The target is an ArnR1-like winged helix-turn-helix domain-containing protein from Nitrososphaerota, possibly a single domain of it. The site considered here spans helical surfaces, strands and adjoining loops. The binder is a 122-residue nanobody, and numbering is sequential along each chain, without an antibody numbering scheme.

Target sequence: MDLIEESTKILSAALEGASRARIAALQQHLKHNEIEWLLKMLVDRKLLEMDSTSSSAYYWTTVNGVKLLEIRFNMERMLQAQKSLV

Starting nanobody: QVQLVESGGGSVQPGESLRLSCQASGRDFSRYSMAWYRQAPGKQRELVARITVRGNPFYGDSAWGRFTISRDNTRNTVYLQMTSLNVEDTAVYYCNGELKDRANDDVTTEYWGRGTQVTVSS

Computed backbone of the complex, before any changes:
Amino acid sequence: MDLIEESTKILSAALEGASRARIAALQQHLKHNEIEWLLKMLVDRKLLEMDSTSSSAYYWTTVNGVKLLEIRFNMERMLQAQKSLV
Amino acid sequence: QVQLVESGGGSVQPGESLRLSCQASGRDFSRYSMAWYRQAPGKQRELVARITVRGNPFYGDSAWGRFTISRDNTRNTVYLQMTSLNVEDTAVYYCNGELKDRANDDVTTEYWGRGTQVTVSS
């Protein structure tokens, strides 16, 4: 499991809010316990937050999660641009 | 349902700044994820910036470091502050709003403005 890649997918999906079912559907290649571990890790690191006001778990990417996404995208852009310029 | 009207477009020289505004009419603006897209002639429409329901911004590659998205839920308005404009920024800029139904999170309703032209030429 590529931790950064899978975390990026979850954080992107939850930018507009996402149910656990929605997140699981986007990560069908992962086992249930792997998805559960990722969600807990992201919440513990304050990159994702769980909204407990509904009967099912609903998640939102935090300000810190957005910053991580922006760093990841900027790194990819810089690496691709550097390859182009060489 | 919402109606979106962009303003603030125009012609500028390279290096100059513009501020685009998108006024939303209708209910529940604070529940919408808002975005700016742009489309240059012969190109695909691309995301410029998005601001989430909770006010968290993120930016496409073309906007990074130069553009700032913000929202004012009391005025039902989203803004795009553009700085250091260059010729490649010439495009029609579209306001976008998305409303997600939390009871059925597979359903998203999109709304689009008619666009505002931004032209950067020397």

All structures and binding outcomes here are computed, not measured. Substitutions are always in the binder, and each variant is built on and compared with the running best. Initially that is the starting design, which has no reliably predicted binding position.

The first variant combines S33G in CDR1, V53A and N56S in CDR2, and K100A in CDR3, and its predicted binding is weaker. Every change shortens or removes a side chain. Neither design settles into a dependable pose, so contacts cannot explain the decline.

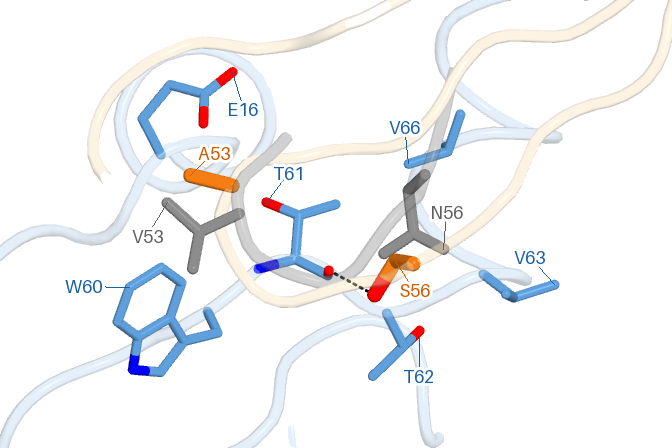
N56S and V53A are shown with target E16, W60, V63 and V66, with old side chains in gray, new ones in orange and target residues in blue. Only one of the repeated predictions is pictured each time, with dashes for its possible hydrogen bonds; the discussion ignores those that don't recur across predictions.

The CDR2 pair T52N and V53Q is predicted to be harmful. Two β-branched side chains become polar amides, but the placement of the nanobody remains uncertain and no specific interaction can be blamed.

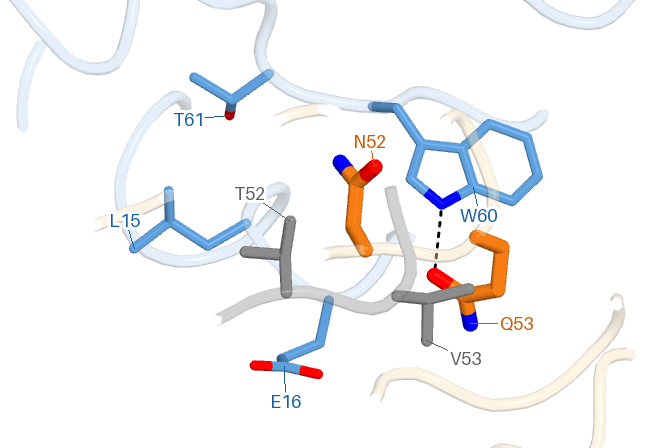
T52N and V53Q are shown with target L15, E16, W60 and T61.

Together, S33T, R50Y, T52R and N56G are predicted to impair binding. They shift a positive charge along CDR2 and remove the side chain at 56, again without yielding an interpretable interface. The starting design remains the running best.

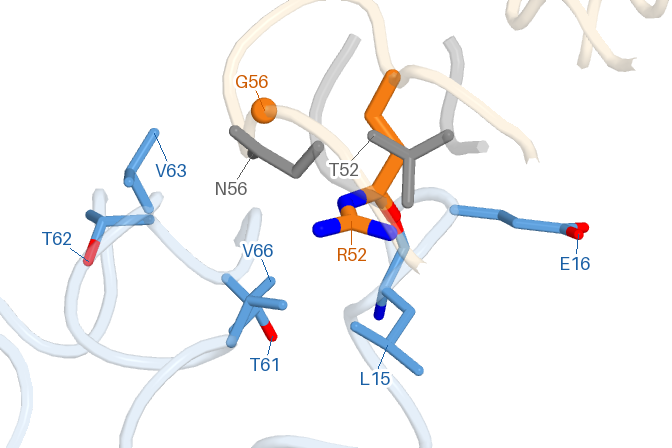
T52R and N56G are shown with target L15, E16, V63 and V66.

With N56I alone, the nanobody is expected to be a much stronger binder. A defined pose appears, in which the CDR2 isoleucine rests against V63 and V66 on a target helix. A branched hydrocarbon plausibly suits these valines better than a polar amide, which is costly to bury without hydrogen-bond partners. N56I is carried forward.

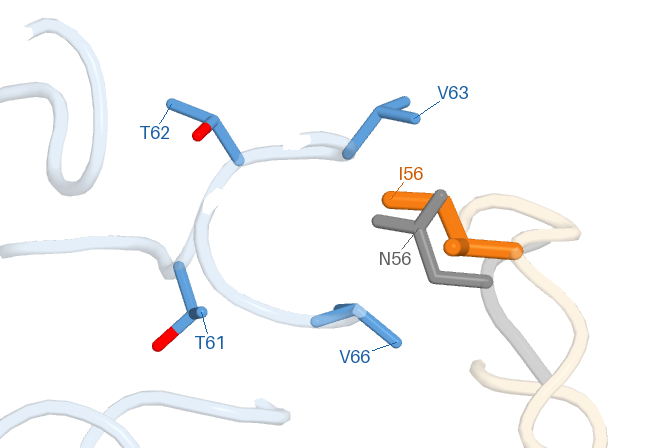
N56I is shown with target T61, T62, V63 and V66.

Combining T52G with D105P in CDR3 makes predicted binding much weaker. Binder T52 packs against target E16, whereas glycine hardly reaches it, and position 105 trades a marginal contact with target R22 for one with target Y58. Binder K100 gains packing on E16, but binder V53 loses it, and the salt bridge from binder D61 to target R77 disappears. Lost packing or altered loop geometry could each contribute.

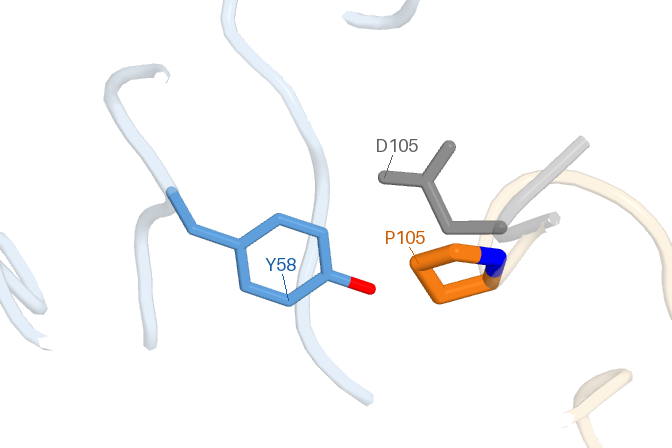
D105P is shown with target Y58, with the old binder laid onto the new pose.

The set S33D, R50A, I56S and F58A is predicted to be very harmful, and the defined pose is lost. In the running best, binder S33 hydrogen-bonds to target E16, I56 covers the valines, and F58 lies against target V66, L69, E70 and F73; R50 has no consistent contact. Stripping away this much hydrophobic surface is a likely cause, and aspartate at 33 may also repel E16.

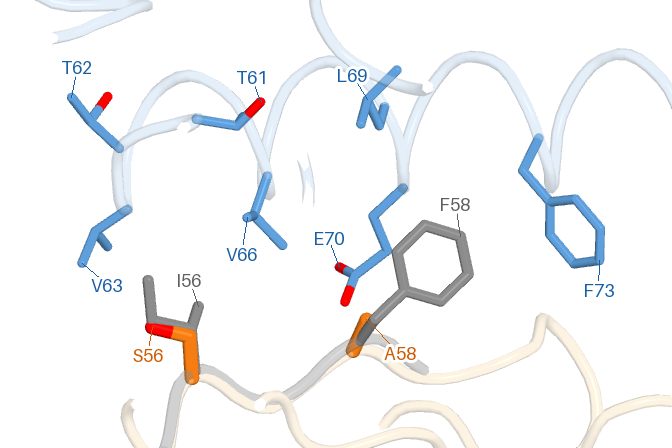
F58A and I56S are shown with target V63, V66, L69, E70 and F73, with the variant laid onto the earlier design's pose.

T52F in CDR2 with D106Y in CDR3 is predicted to improve binding. Where threonine reaches only target E16, phenylalanine also meets L15 and V66, linking the target's loop to its helix. Tyrosine at 106 keeps the packing on target R22 but gives up the aspartate's salt bridge, and binder V53 leaves target W60. The wider hydrophobic contact may outweigh these losses, although neither substitution is tested alone. Both are kept.

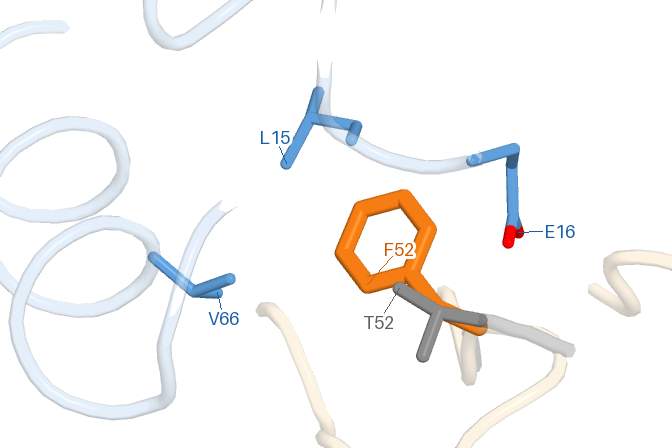
T52F is shown with target L15, E16 and V66.

K100M, in CDR3, gives what is expected to be a weaker binder. The lysine hydrogen-bonds to the backbone of target G17, a role methionine cannot fill, and the new side chain finds no lasting contact. The loop's other contacts change as well: binder R102 packs on target Y58 and D105 pairs with target R22, while Y106 loses R22. These gains apparently do not compensate.

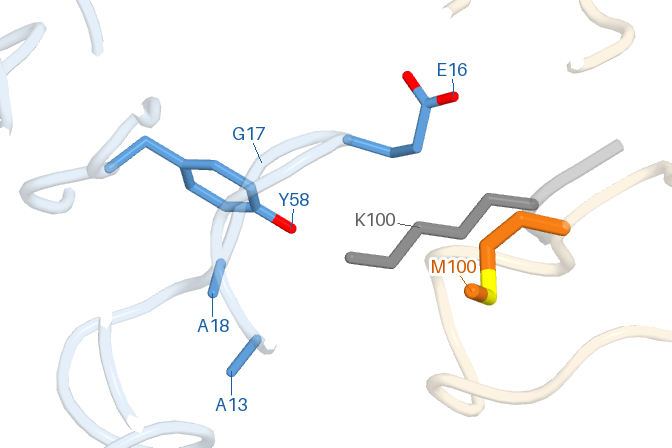
K100M is shown with target A13, E16, G17, A18 and Y58.

Predicted binding is far weaker with F52Y, R54D, I56N and Y106Q, which leave no dependable pose. Position 56 reverts to the amide of the starting design, and the packing residues at 52 and 106 become more polar. Binder R54, which forms a salt bridge with target E49 and packs on W60, has its charge reversed. Several of these changes could be damaging on their own.

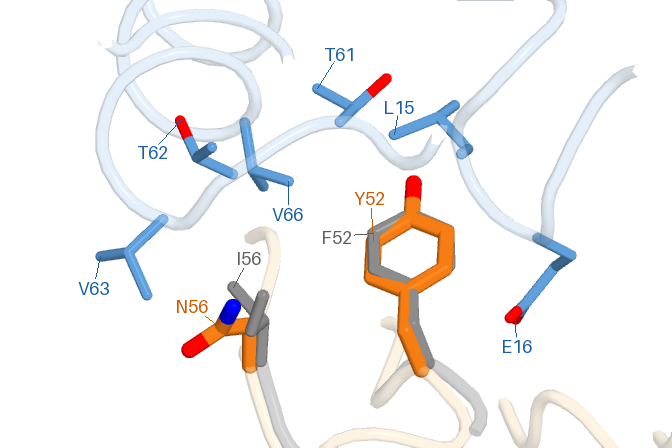
I56N and F52Y are shown with target L15, E16, V63 and V66, with the variant laid onto the earlier design's pose.

The pair I56F and Y106D is predicted to impair binding severely. Phenylalanine leaves target V63 and reaches L15, V66, L69, E70 and F73 in a shifted pose, while aspartate only grazes R22. Binder V53 and R54 gain contacts with target W60 and L15, respectively. However, binder F52 loses V66, V53 loses its backbone hydrogen bond to E16, and E46 loses its salt bridge to R77. The larger ring may displace the nanobody, so touching more residues need not mean a better fit.

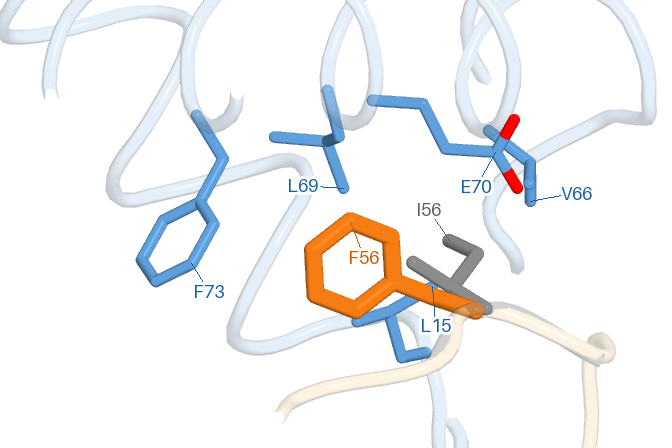
I56F is shown with target L15, V66, L69, E70 and F73, with the old binder laid onto the new pose.

Y32I in CDR1 is predicted to be harmless, leaving the outcome about the same. Neither side chain engages the target consistently, although binder V53 gains packing on target W60 and K100 gains a hydrogen bond to the E16 backbone. The running best is unchanged.

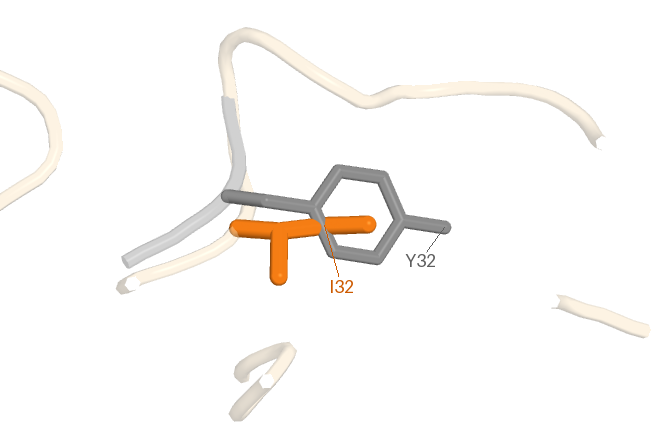
Y32I is shown, with no target residue close enough to be drawn.

Y32I combined with V53T, L99R and K100M is predicted to be helpful. Threonine at 53 preserves valine's packing and backbone hydrogen bond with target E16, and its hydroxyl allows a further hydrogen bond to that residue. Positions 32 and 99 stay out of steady contact, and M100 only brushes target E16, G17 and R22. Since Y32I alone is neutral and K100M alone unfavorable in the predictions, V53T is a plausible source of the gain, though an indirect effect of L99R is possible. All four are carried forward.

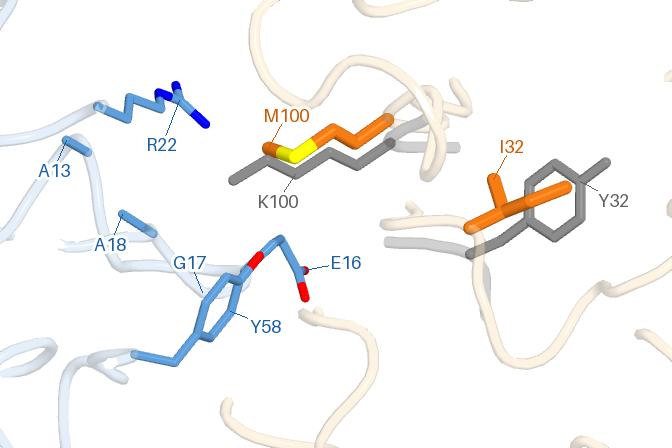
K100M and Y32I are shown with target E16, G17, A18, R22 and Y58.

With R102H and V107A in CDR3, predicted binding is stronger. Unlike the arginine, which has no stable partner, histidine hydrogen-bonds to the backbone of target E16 and G17. Position 107 remains away from the target. Binder D105 also gains a salt bridge with target R22, and Y106 gains packing on A18 and a hydrogen bond to the S19 backbone. The pair appears to seat CDR3 more closely against the target loop, and it becomes part of the running best.

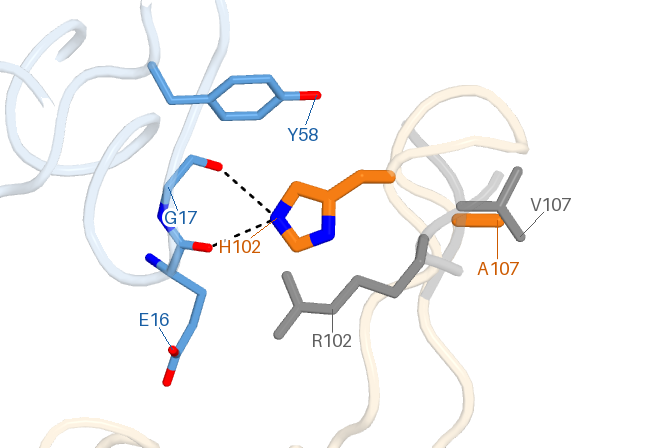
R102H and V107A are shown with target E16, G17 and Y58.

Y59Q in CDR2 with Y106F is expected to give a much weaker binder. Lacking the hydroxyl, F106 still packs on target R22 but loses the hydrogen bonds to S19, along with the A18 contact. The binder backbone at 59 keeps its bond to target E70 but not N74. Binder D61 also loses N74 and H102 loses G17, against a new backbone bond from D105 to R22. Both the loop and helix contacts erode, so neither substitution can be singled out.

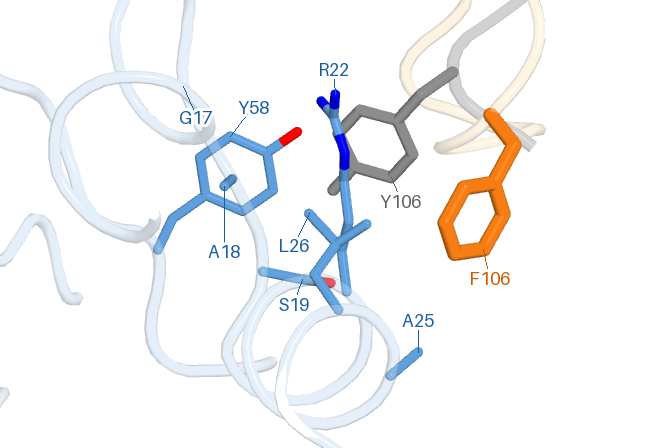
Y106F is shown with target G17, A18, S19 and R22.

The combination F52V, R54L, H102L and Y106R is predicted to be strongly harmful, and no reliable pose remains. Valine offers less surface than the ring at 52, and leucines cannot reproduce the bridge to target E49 or the histidine's hydrogen bonds. Arginine at 106 would also bring a like charge near target R22.

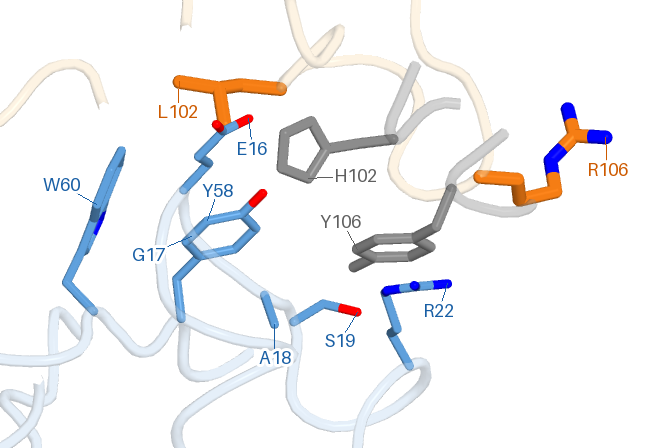
Y106R and H102L are shown with target E16, G17, S19 and R22.

F58Y and Y59E, neighbors in CDR2, are predicted to weaken binding greatly. The ring at 58 retains target V66, E70 and F73 but loses L69, perhaps because its hydroxyl suits that nonpolar patch poorly. Binder positions 59 and 61 both lose target N74, and E46 loses its bridge to R77, although D61 gains packing there. The same N74 losses accompany Y59Q, suggesting that tyrosine at 59 helps position the backbone.

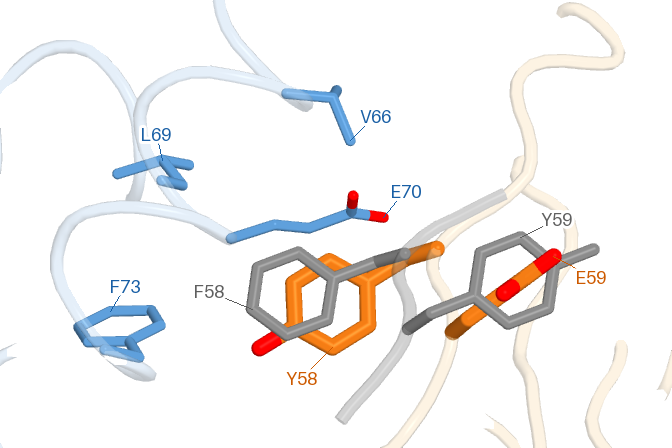
F58Y and Y59E are shown with target V66, L69, E70 and F73.

R54F alone makes predicted binding far weaker and abolishes the defined pose. Arginine both pairs with target E49 and lies against W60. Phenylalanine could in principle pack on tryptophan but offers no charge, so the result suggests that arginine's combination of charge and shape matters here.

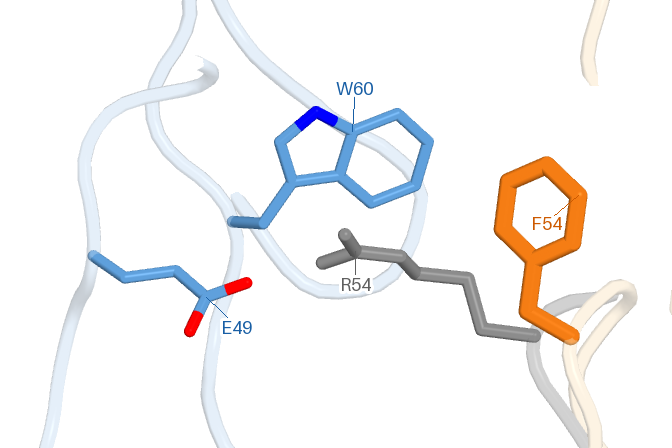
R54F is shown with target E49 and W60, with the variant laid onto the earlier design's pose.

T53K with P57W is expected to produce a far weaker binder, whose placement is uncertain. Binder T53 fits closely against target E16, whereas P57 has only glancing contact with V66 and E70. Lysine may be too long despite its complementary charge, or replacing proline with tryptophan may distort CDR2.

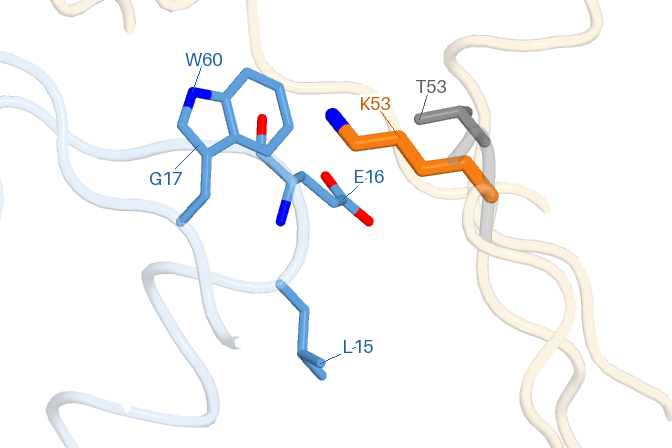
T53K is shown with target L15, E16, G17 and W60.

The overall best is the variant that introduces R102H and V107A, and it also carries Y32I, T52F, V53T, N56I, L99R, K100M and D106Y. It has a confidently modelled interface and much stronger predicted binding than the start.

Final nanobody: QVQLVESGGGSVQPGESLRLSCQASGRDFSRISMAWYRQAPGKQRELVARIFTRGIPFYGDSAWGRFTISRDNTRNTVYLQMTSLNVEDTAVYYCNGERMDHANDYATTEYWGRGTQVTVSS

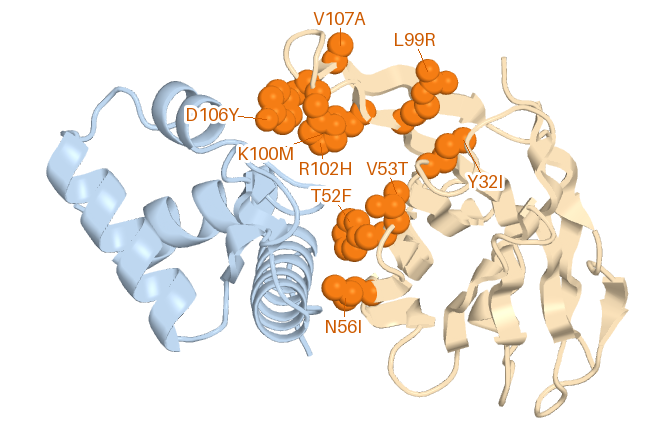
The whole final complex is shown with the target in pale blue, the binder in pale orange and side chains that differ from the start as orange spheres.

The predictions favor a hydrophobic center built from CDR2: isoleucine at 56 against target V63 and V66, phenylalanine at 52 across L15, E16 and V66, and phenylalanine at 58 along V66, L69, E70 and F73. Framework L47 also covers target F73. Arginine is favored at 54, facing target E49 and W60. The best-supported choices are I56 and R54, each isolated by a single substitution.

Around this center, the predictions favor matched polar groups. Binder T53 and H102 hydrogen-bond to the target loop at E16 and G17, Y106 contacts A18, S19 and R22, and D105 pairs with R22. On the helix, the backbones of binder Y59 and D61 hold target E70 and N74, while framework E46 and D61 pair with R77. Changes to avoid are the loss of arginine at 54 and, on evidence drawn largely from combined substitutions, polar or bulky aromatic residues at 56, shrinking the rings at 52 or 58, and replacing the tyrosines at 59 or 106.